# An antibody Fv against an ArsR family regulator

The target is an ArsR family transcriptional regulator from Aeromonadales.

Target sequence: MNTLNIEEYTKIFSALGHPIRLNIACGLYRNGKCNVNTMSERLNISQALVSQHVKILKEAGIIEGKREGNIIWYSISSEKTKKLLSCVDLNLCNCK

Starting Fv, with heavy (HC) and light (LC) chains each numbered sequentially: VH: EVQLVESGAEVKKPGSSVKVSCKASGDSFSYSAFSWVRQAPGQGLEWMGGLDLILDTTNYAQKFQGRVTITADESTSTAYMELSSLRSEDTAVYYCARRVILWGSPSNSAPKNHVWGQGTTVTVSS VL: QSALTQPASVSGSLGQSVTISCTGSSSNDLSLWIVSWYQQHPGKAPNLMIYDTKRPSGVSNRFSGSKSGNTASLTISGLQAEDEADYYCSSGAIYGKRVFGGGTKLTVL

Folding the sequences together gives this model.
């Protein structure tokens, strides 16, 4: 019998419960890896603020960073989060 | 060379709707973030809403929530703004603006592709 | 009313410098958002002059942008007659929204 890991899911929901972080997570889920500079320009927020939100997502185990040269590429690393985002994806909310 | 061409001027009666088109040239339409901005005669710029084709989000200014709908047709590289329940106060020039930012790119070039359409004059009179 | 505060007008003499300010609100702190500056001549669409603090290619190096805390500034040096226009600041906002300042009319004396 599988039991719900309340602590783990609470961390995930808490981390996704912000418009900037939800946008970042959804963007990474749908479009693949991205870096802070591009997120900053796409979301019209400072790089410092993006870095703060990325840190929260990373500490929650939602994303991971991989350095390639002088750029850190972030991607979704949590299968639980991928499943949750597939239900929240705004495109899919209008599908059958 | 990115260009935006908006549809022609419109004269509308109160209570009707208007749908302004914004045709984009060049590649990378799917990476677009569109904004619609209006300017009443002698007034400043007013952001109405936007559509981000990568994040797949649509956001509207509170003032226009419920009256404005922003869409895009990728097959024709055209963005649209529809404003319903028109009033005389909606008389303005309606601009589309486009940003192209490559999500998976190692570098960005956002300033290069911030372009505006020529504007569409919408006059609402009885 | 605008979410960003700009002076209604500024003026300067040919060859001098002027600075146009843009101040956020408590709900739109400019230290957290990218600020852009647009120039608009009468009857024309706005044109991007400054993105954050960076100048797009094709824009004269007489234009520069800066930001300190909740205030962004556009500085135009070596004023020329064609600089006479309306100038708007714009910033990002929460929920993917954007806001504009009320605009500043620059008069070149």
């Amino acid at each position: 019998m599988n039991t719900l890991n309340i602590e783990e899911y609470t961390k995930i929901f808490s981390a996704l419960g912000h418009p900037i972080r939800l946008n970042i997570a959804c963007g990474l889920y749908r479009n693949g890896k991205c870096n802070v500079n591009t997120m900053s320009e796409r979301l019209n927020i400072s790089q410092a603020l993006v870095s703060q939100h990325v840190k929260i997502l990373k500490e929650a185990g939602i994303i991971e960073g991989k350095r390639e040269g002088n750029i850190i590429w972030y991607s979704i690393s949590s299968e639980k989060t991928k499943k949750l985002l597939s239900c929240v994806d705004l495109n899919l909310c209008n599908c059958k | 060379e990115v260009q935006l061409v908006e549809s022609g001027a419109e004269v509308k009666k109160p209570g009707s709707s208007v749908k302004v088109s914004c045709k984009a040239s060049g590649d990378s339409f799917s990476y677009s973030a569109f904004s619609w901005v209006r300017q009443a005669p002698g007034q400043g710029l007013e952001w109405m809403g936007g559509l981000d084709l990568i994040l797949d989000t649509t956001n509207y200014a509170q003032k226009f929530q419920g009256r404005v709908t922003i869409t895009a047709d990728e097959s024709t590289s055209t963005a649209y703004m529809e404003l319903s329940s028109l009033r005389s106060e909606d008389t303005a020039v309606y601009y589309c603006a486009r940003r192209v930012i490559l999500w998976g790119s190692p570098s960005n070039s956002a300033p290069k592709n911030h372009v505006w359409g020529q504007g569409t004059t919408v006059t609402v009179s009885s | 009313q605008s979410a960003l505060t700009q002076p209604a007008s500024v003026s300067g003499s040919l060859g001098q410098s002027v600075t146009i300010s843009c101040t956020g609100s408590s709900s739109n702190d400019l230290s957290l958002w990218i600020v852009s500056w647009y120039q608009q001549h009468p009857g024309k669409a706005p044109n991007l002059m400054i993105y954050d603090t960076k100048r797009p290619s094709g824009v004269s190096n007489r234009f520069s942008g800066s930001k300190s805390g909740n205030t962004a500034s556009l500085t135009i040096s070596g004023l020329q007659a064609e600089d006479e226009a309306d100038y708007y600041c714009s910033s990002g906002a929460i929920y993917g929204k954007r806001v504009f300042g009320g605009g500043t009319k620059l008069t070149v004396l």

All structures and binding effects here are computed, not measured, and may be mistaken.

## CDR-H3 and CDR-L1

The first variant is HC W103→F/LC W33→L. HC W103 lies against target G27, L28, N31, C34 and R42 and hydrogen-bonds to the G32 backbone, while LC W33 rests on target I45. The computed result is much weaker binding. No reliable pose emerges, and the start remains the working design. Phenylalanine lacks the indole's reach and hydrogen-bond donor, a plausible cause, but either swap could be responsible.

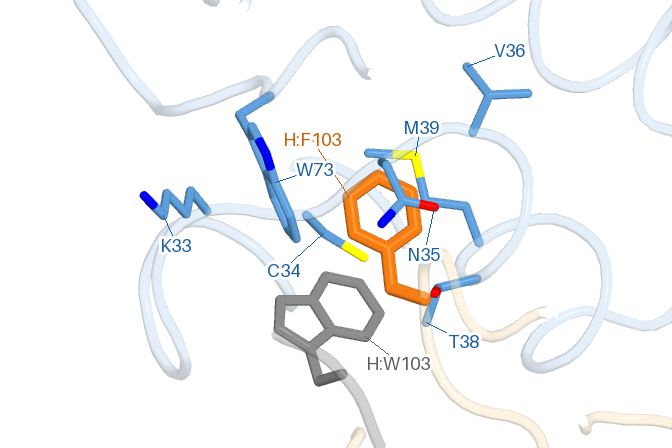
HC W103→F overlaid on the earlier pose, with the old side chain gray, the new one orange and target residues, including K33, C34 and W73, blue. Here and below, any dashes link polar atoms that lie close in one sampled model; the discussion ignores those that don't recur across predictions.

HC G104→N replaces a glycine that only grazes target K33 and W73. For this variant, binding probably improves. The asparagine hydrogen-bonds to the backbone of target N31 and K33, which likely secures CDR-H3 beside its tryptophan. The swap enters the working design.

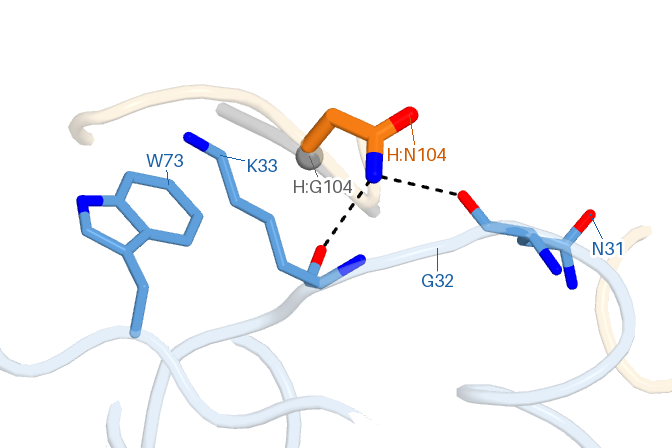
HC G104→N beside target N31, G32, K33 and W73.

LC L32→D alters a residue that pairs backbone to backbone with target S46 and leans on L49. With aspartate installed, the Fv is expected to be a superior binder, and the swap is kept. The contacts are unchanged and do not explain the gain; perhaps a partly exposed site suits a small charged group.

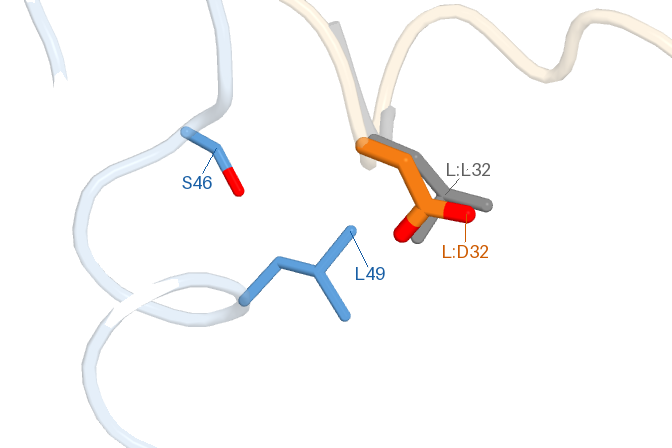
LC L32→D beside target S46 and L49.

## Around target N31

HC I54→H changes a CDR-H2 residue that packs against target N31 and R42 and bonds to N31 through its backbone. Following the swap, the modelled complex is less stable. Histidine keeps the N31 contacts but loses R42, suggesting that an aliphatic group fits the arginine's hydrocarbon stem better than a polar ring does. Isoleucine stays.

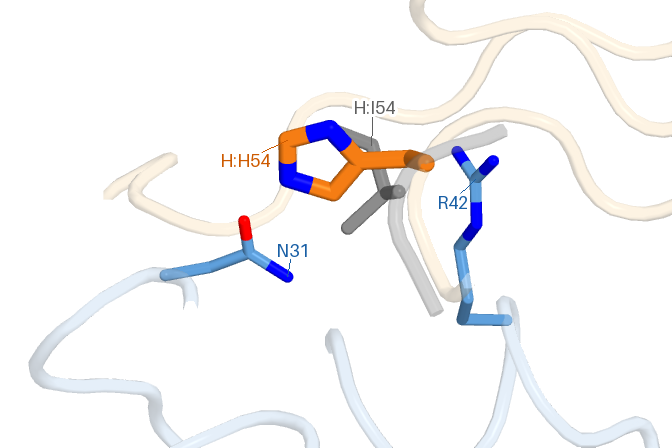
HC I54→H beside target N31 and R42.

HC I54→L/HC R99→D changes that isoleucine together with an arginine that hydrogen-bonds to the backbone of target E41 and R42. Computed binding is essentially unaltered. Leucine preserves the packing and adds a backbone bond to target R30, while aspartate makes no lasting contact. The HC R99 bonds appear dispensable, unless leucine offsets their loss. Neither swap is retained.

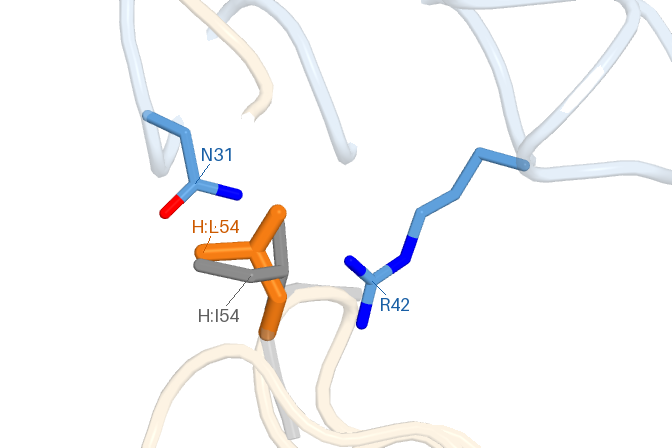
HC I54→L beside target N31 and R42.

HC N104→L exchanges the asparagine bonded to the backbone of target N31 and K33. For this variant, binding probably deteriorates. Leucine merely rests on K33, and HC R99 loses its bond to target R42. The exposed target backbone seems to favor a hydrogen-bonding partner over a hydrocarbon of similar size, so asparagine remains.

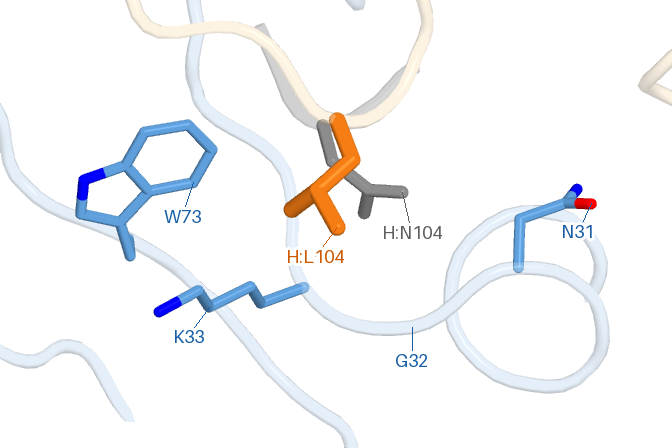
HC N104→L beside target N31, G32, K33 and W73.

## The light-chain patch and CDR-H2

LC D32→H/LC Y95→I changes the aspartate at target S46 and L49 and a tyrosine lying on target P19. With both installed, the Fv is predicted to be an inferior binder, and the pair is dropped. Both positions keep their contacts, LC I94 gains target I20, and HC R99 loses its bond to target R42. These shifts do not show which swap carries the cost.

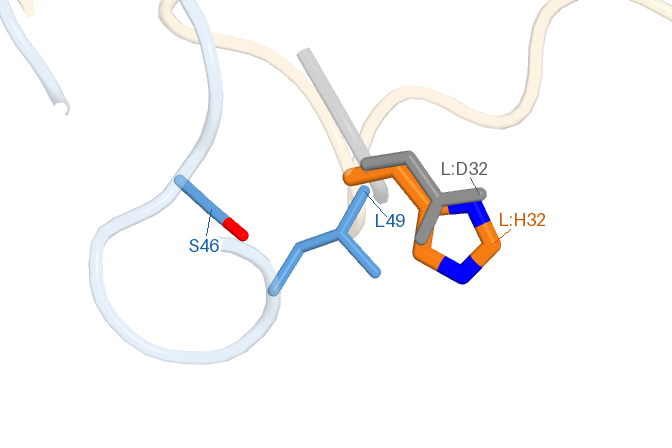
LC D32→H beside target S46 and L49.

LC W33→Y/LC I94→V replaces residues that touch target I45 and P19, respectively. Following these swaps, the modelled complex is about equally stable. Tyrosine still covers I45, whereas the shorter valine has no consistent contact. Another large aromatic ring apparently serves at LC 33, and the LC I94 contact may matter little. The working design is unchanged.

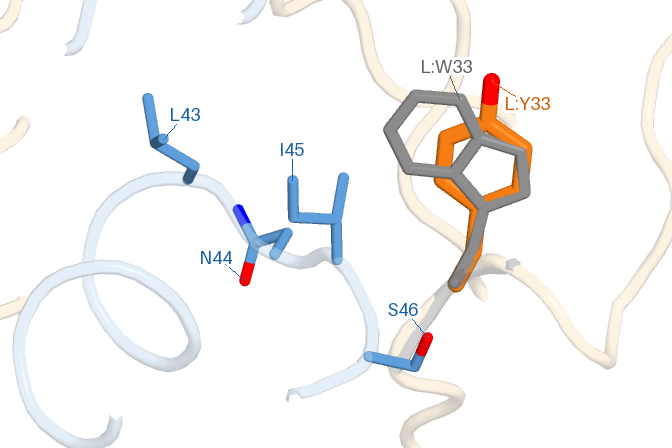
LC W33→Y beside target L43, N44, I45 and S46.

HC L53→V shortens a side chain that only brushes target R42. The calculation gives much the same binding. Valine has no steady partner, and neighboring HC L55 slips off R42, so both contacts seem peripheral. The swap is not carried forward.

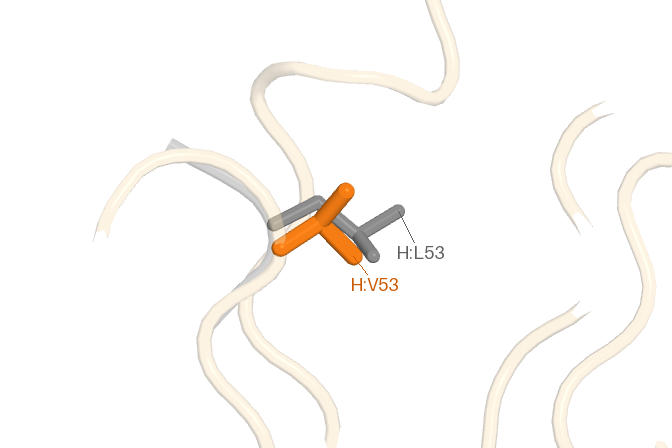
HC L53→V, with no target residue near enough to draw.

HC D52→G/HC L102→Q changes an aspartate salt-bridged to target R42 and a leucine in glancing contact with target T38. For this variant, binding probably deteriorates sharply. The Fv cannot be placed with confidence, and both swaps are discarded. Losing the arginine's charge partner is the likeliest cause, although glycine's flexibility or the glutamine could contribute.

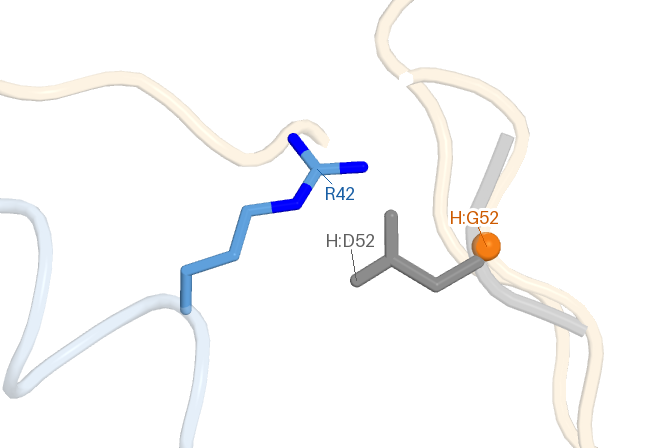
HC D52→G overlaid on the earlier pose, beside target R42.

LC I94→W enlarges a side chain resting on target P19. With tryptophan installed, the Fv is expected to bind less well. The ring spreads over target H18, P19 and I20, while HC R99 loses its bond to target R42. Bulk here may nudge the Fv out of position, so more contact need not mean a better fit. Isoleucine is retained.

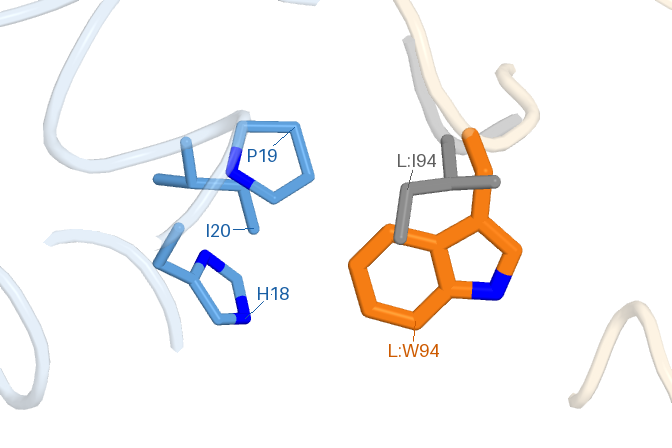
LC I94→W beside target H18, P19 and I20.

HC I54→D/HC L55→E puts acids in place of two hydrophobic residues that flank target R42, the first also touching N31. Following these swaps, the modelled complex is far less stable. Both acids form salt bridges with R42, but HC Y31 and HC S32 lose their backbone bonds to it, and the HC 54 contacts with N31 disappear. Crowding acids between HC D52 and HC D56 probably costs more in repulsion and lost packing than the bridges repay. Neither is kept.

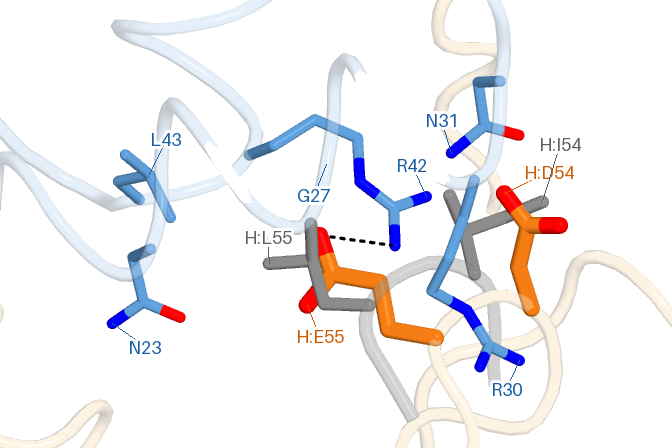
HC I54→D/HC L55→E among target residues including R30, N31 and R42.

LC D32→I/LC Y95→I returns to the aspartate at target S46 and L49 and the tyrosine on target P19. Computed binding is much weaker, with no dependable pose, and the working design stands. This variant differs from LC D32→H/LC Y95→I only at LC 32, so isoleucine appears less suitable there than histidine. Together with aspartate's advantage over leucine, this suggests a preference for polar side chains.

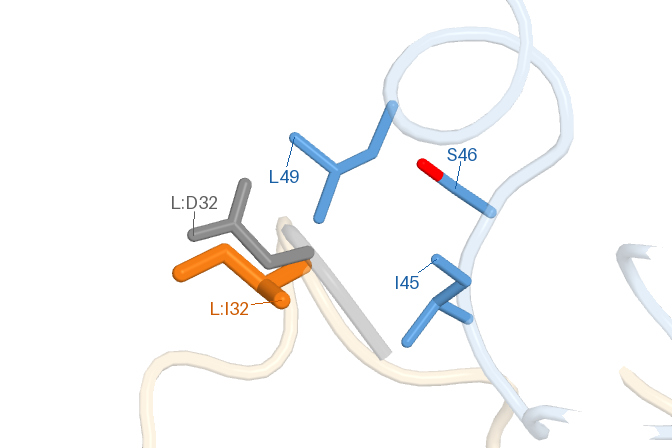
LC D32→I beside target I45, S46 and L49.

## Target R42 and the flanks of CDR-H3

HC Y31→E/HC N108→P changes a CDR-H1 residue whose backbone bonds to target R42 and a CDR-H3 residue hydrogen-bonded to target T38. For this variant, binding probably improves. Glutamate keeps the backbone bond, while proline makes no persistent contact. Negative charge near R42 or a stiffer loop could help, but the effects cannot be separated. Both swaps join the working design.

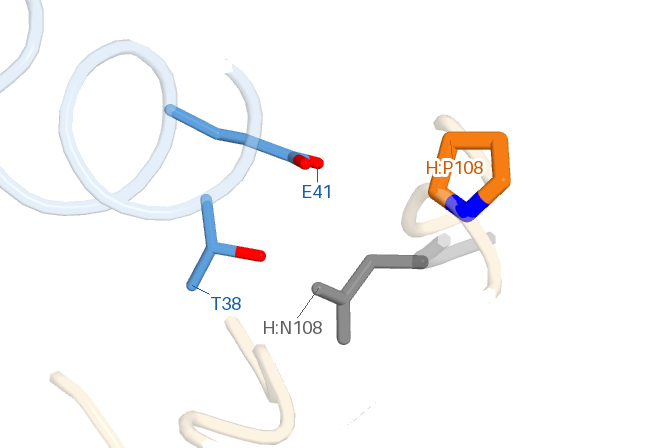
HC N108→P beside target T38 and E41.

HC D52→E lengthens the acid that lies against target R42 and forms a salt bridge with it. With glutamate installed, the Fv is predicted to be a poorer binder. The bridge survives, but HC S32 and HC L55 lose their R42 contacts, and HC D56 no longer packs against target R30. The extra methylene probably displaces these neighbors, and aspartate stays.

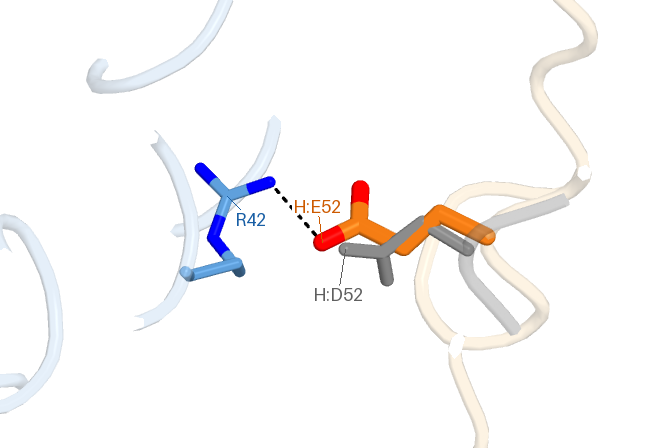
HC D52→E beside target R42.

HC N104→S/LC W33→H changes the asparagine bonded to target N31 and K33 and the tryptophan on target I45. Following these swaps, the modelled complex is less stable. Serine bonds only to K33, and histidine just skims target N44, I45 and S46, although HC P108 gains contact with target N37 and E41. Either replacement may be too short for its site, and neither is adopted.

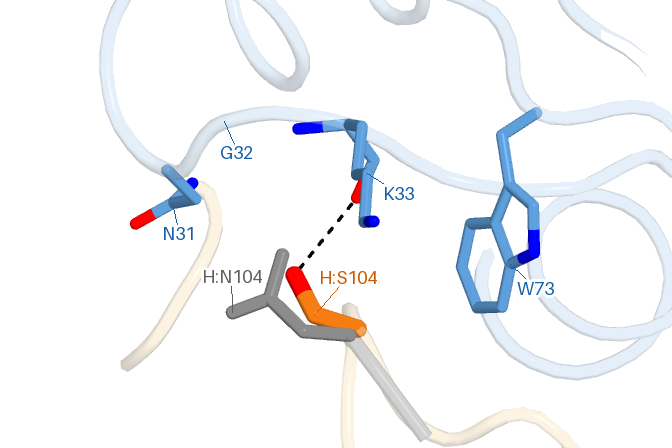
HC N104→S beside target N31, G32, K33 and W73.

## The whole interface

The best design carries HC Y31→E/HC G104→N/HC N108→P/LC L32→D and is predicted to bind far better than the start.

Its sequence: VH: EVQLVESGAEVKKPGSSVKVSCKASGDSFSESAFSWVRQAPGQGLEWMGGLDLILDTTNYAQKFQGRVTITADESTSTAYMELSSLRSEDTAVYYCARRVILWNSPSPSAPKNHVWGQGTTVTVSS VL: QSALTQPASVSGSLGQSVTISCTGSSSNDLSDWIVSWYQQHPGKAPNLMIYDTKRPSGVSNRFSGSKSGNTASLTISGLQAEDEADYYCSSGAIYGKRVFGGGTKLTVL

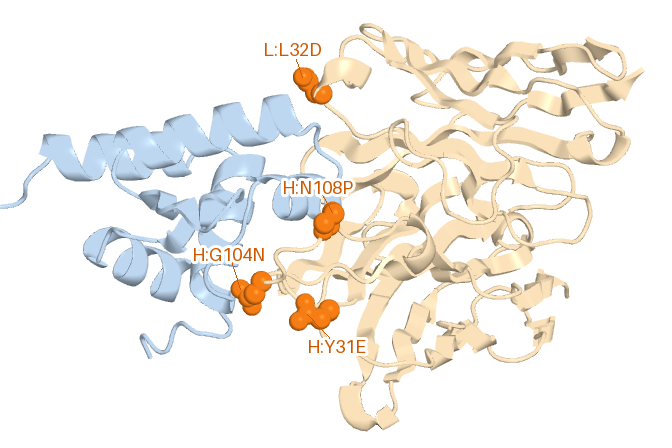
The final complex, with the target pale blue, the binder pale orange and side chains that differ from the start as orange spheres.

The predictions favor a binder that surrounds target R42 with a short acid at HC 52, aliphatic packing from HC 54 and HC I101, and backbone hydrogen bonds from HC 31 and HC 32. In CDR-H3 they favor keeping tryptophan at HC 103 against the target stretch from G27 to C34, with asparagine at HC 104 to meet the exposed backbone. Glutamate at HC 31 and proline at HC 108 are supported as a pair.

On the light chain, the favored arrangement pairs the backbones of LC 32 and LC 34 with target S46 and N44. It places aspartate at LC 32, a large aromatic ring at LC 33 over target I45, and a modest aliphatic residue at LC 94 beside LC Y95 near target P19. The predictions argue against extra bulk at LC 94, aliphatic residues at LC 32 or HC 104, a longer acid at HC 52, and trading the hydrophobic pair at HC 54 and HC 55 for more salt bridges.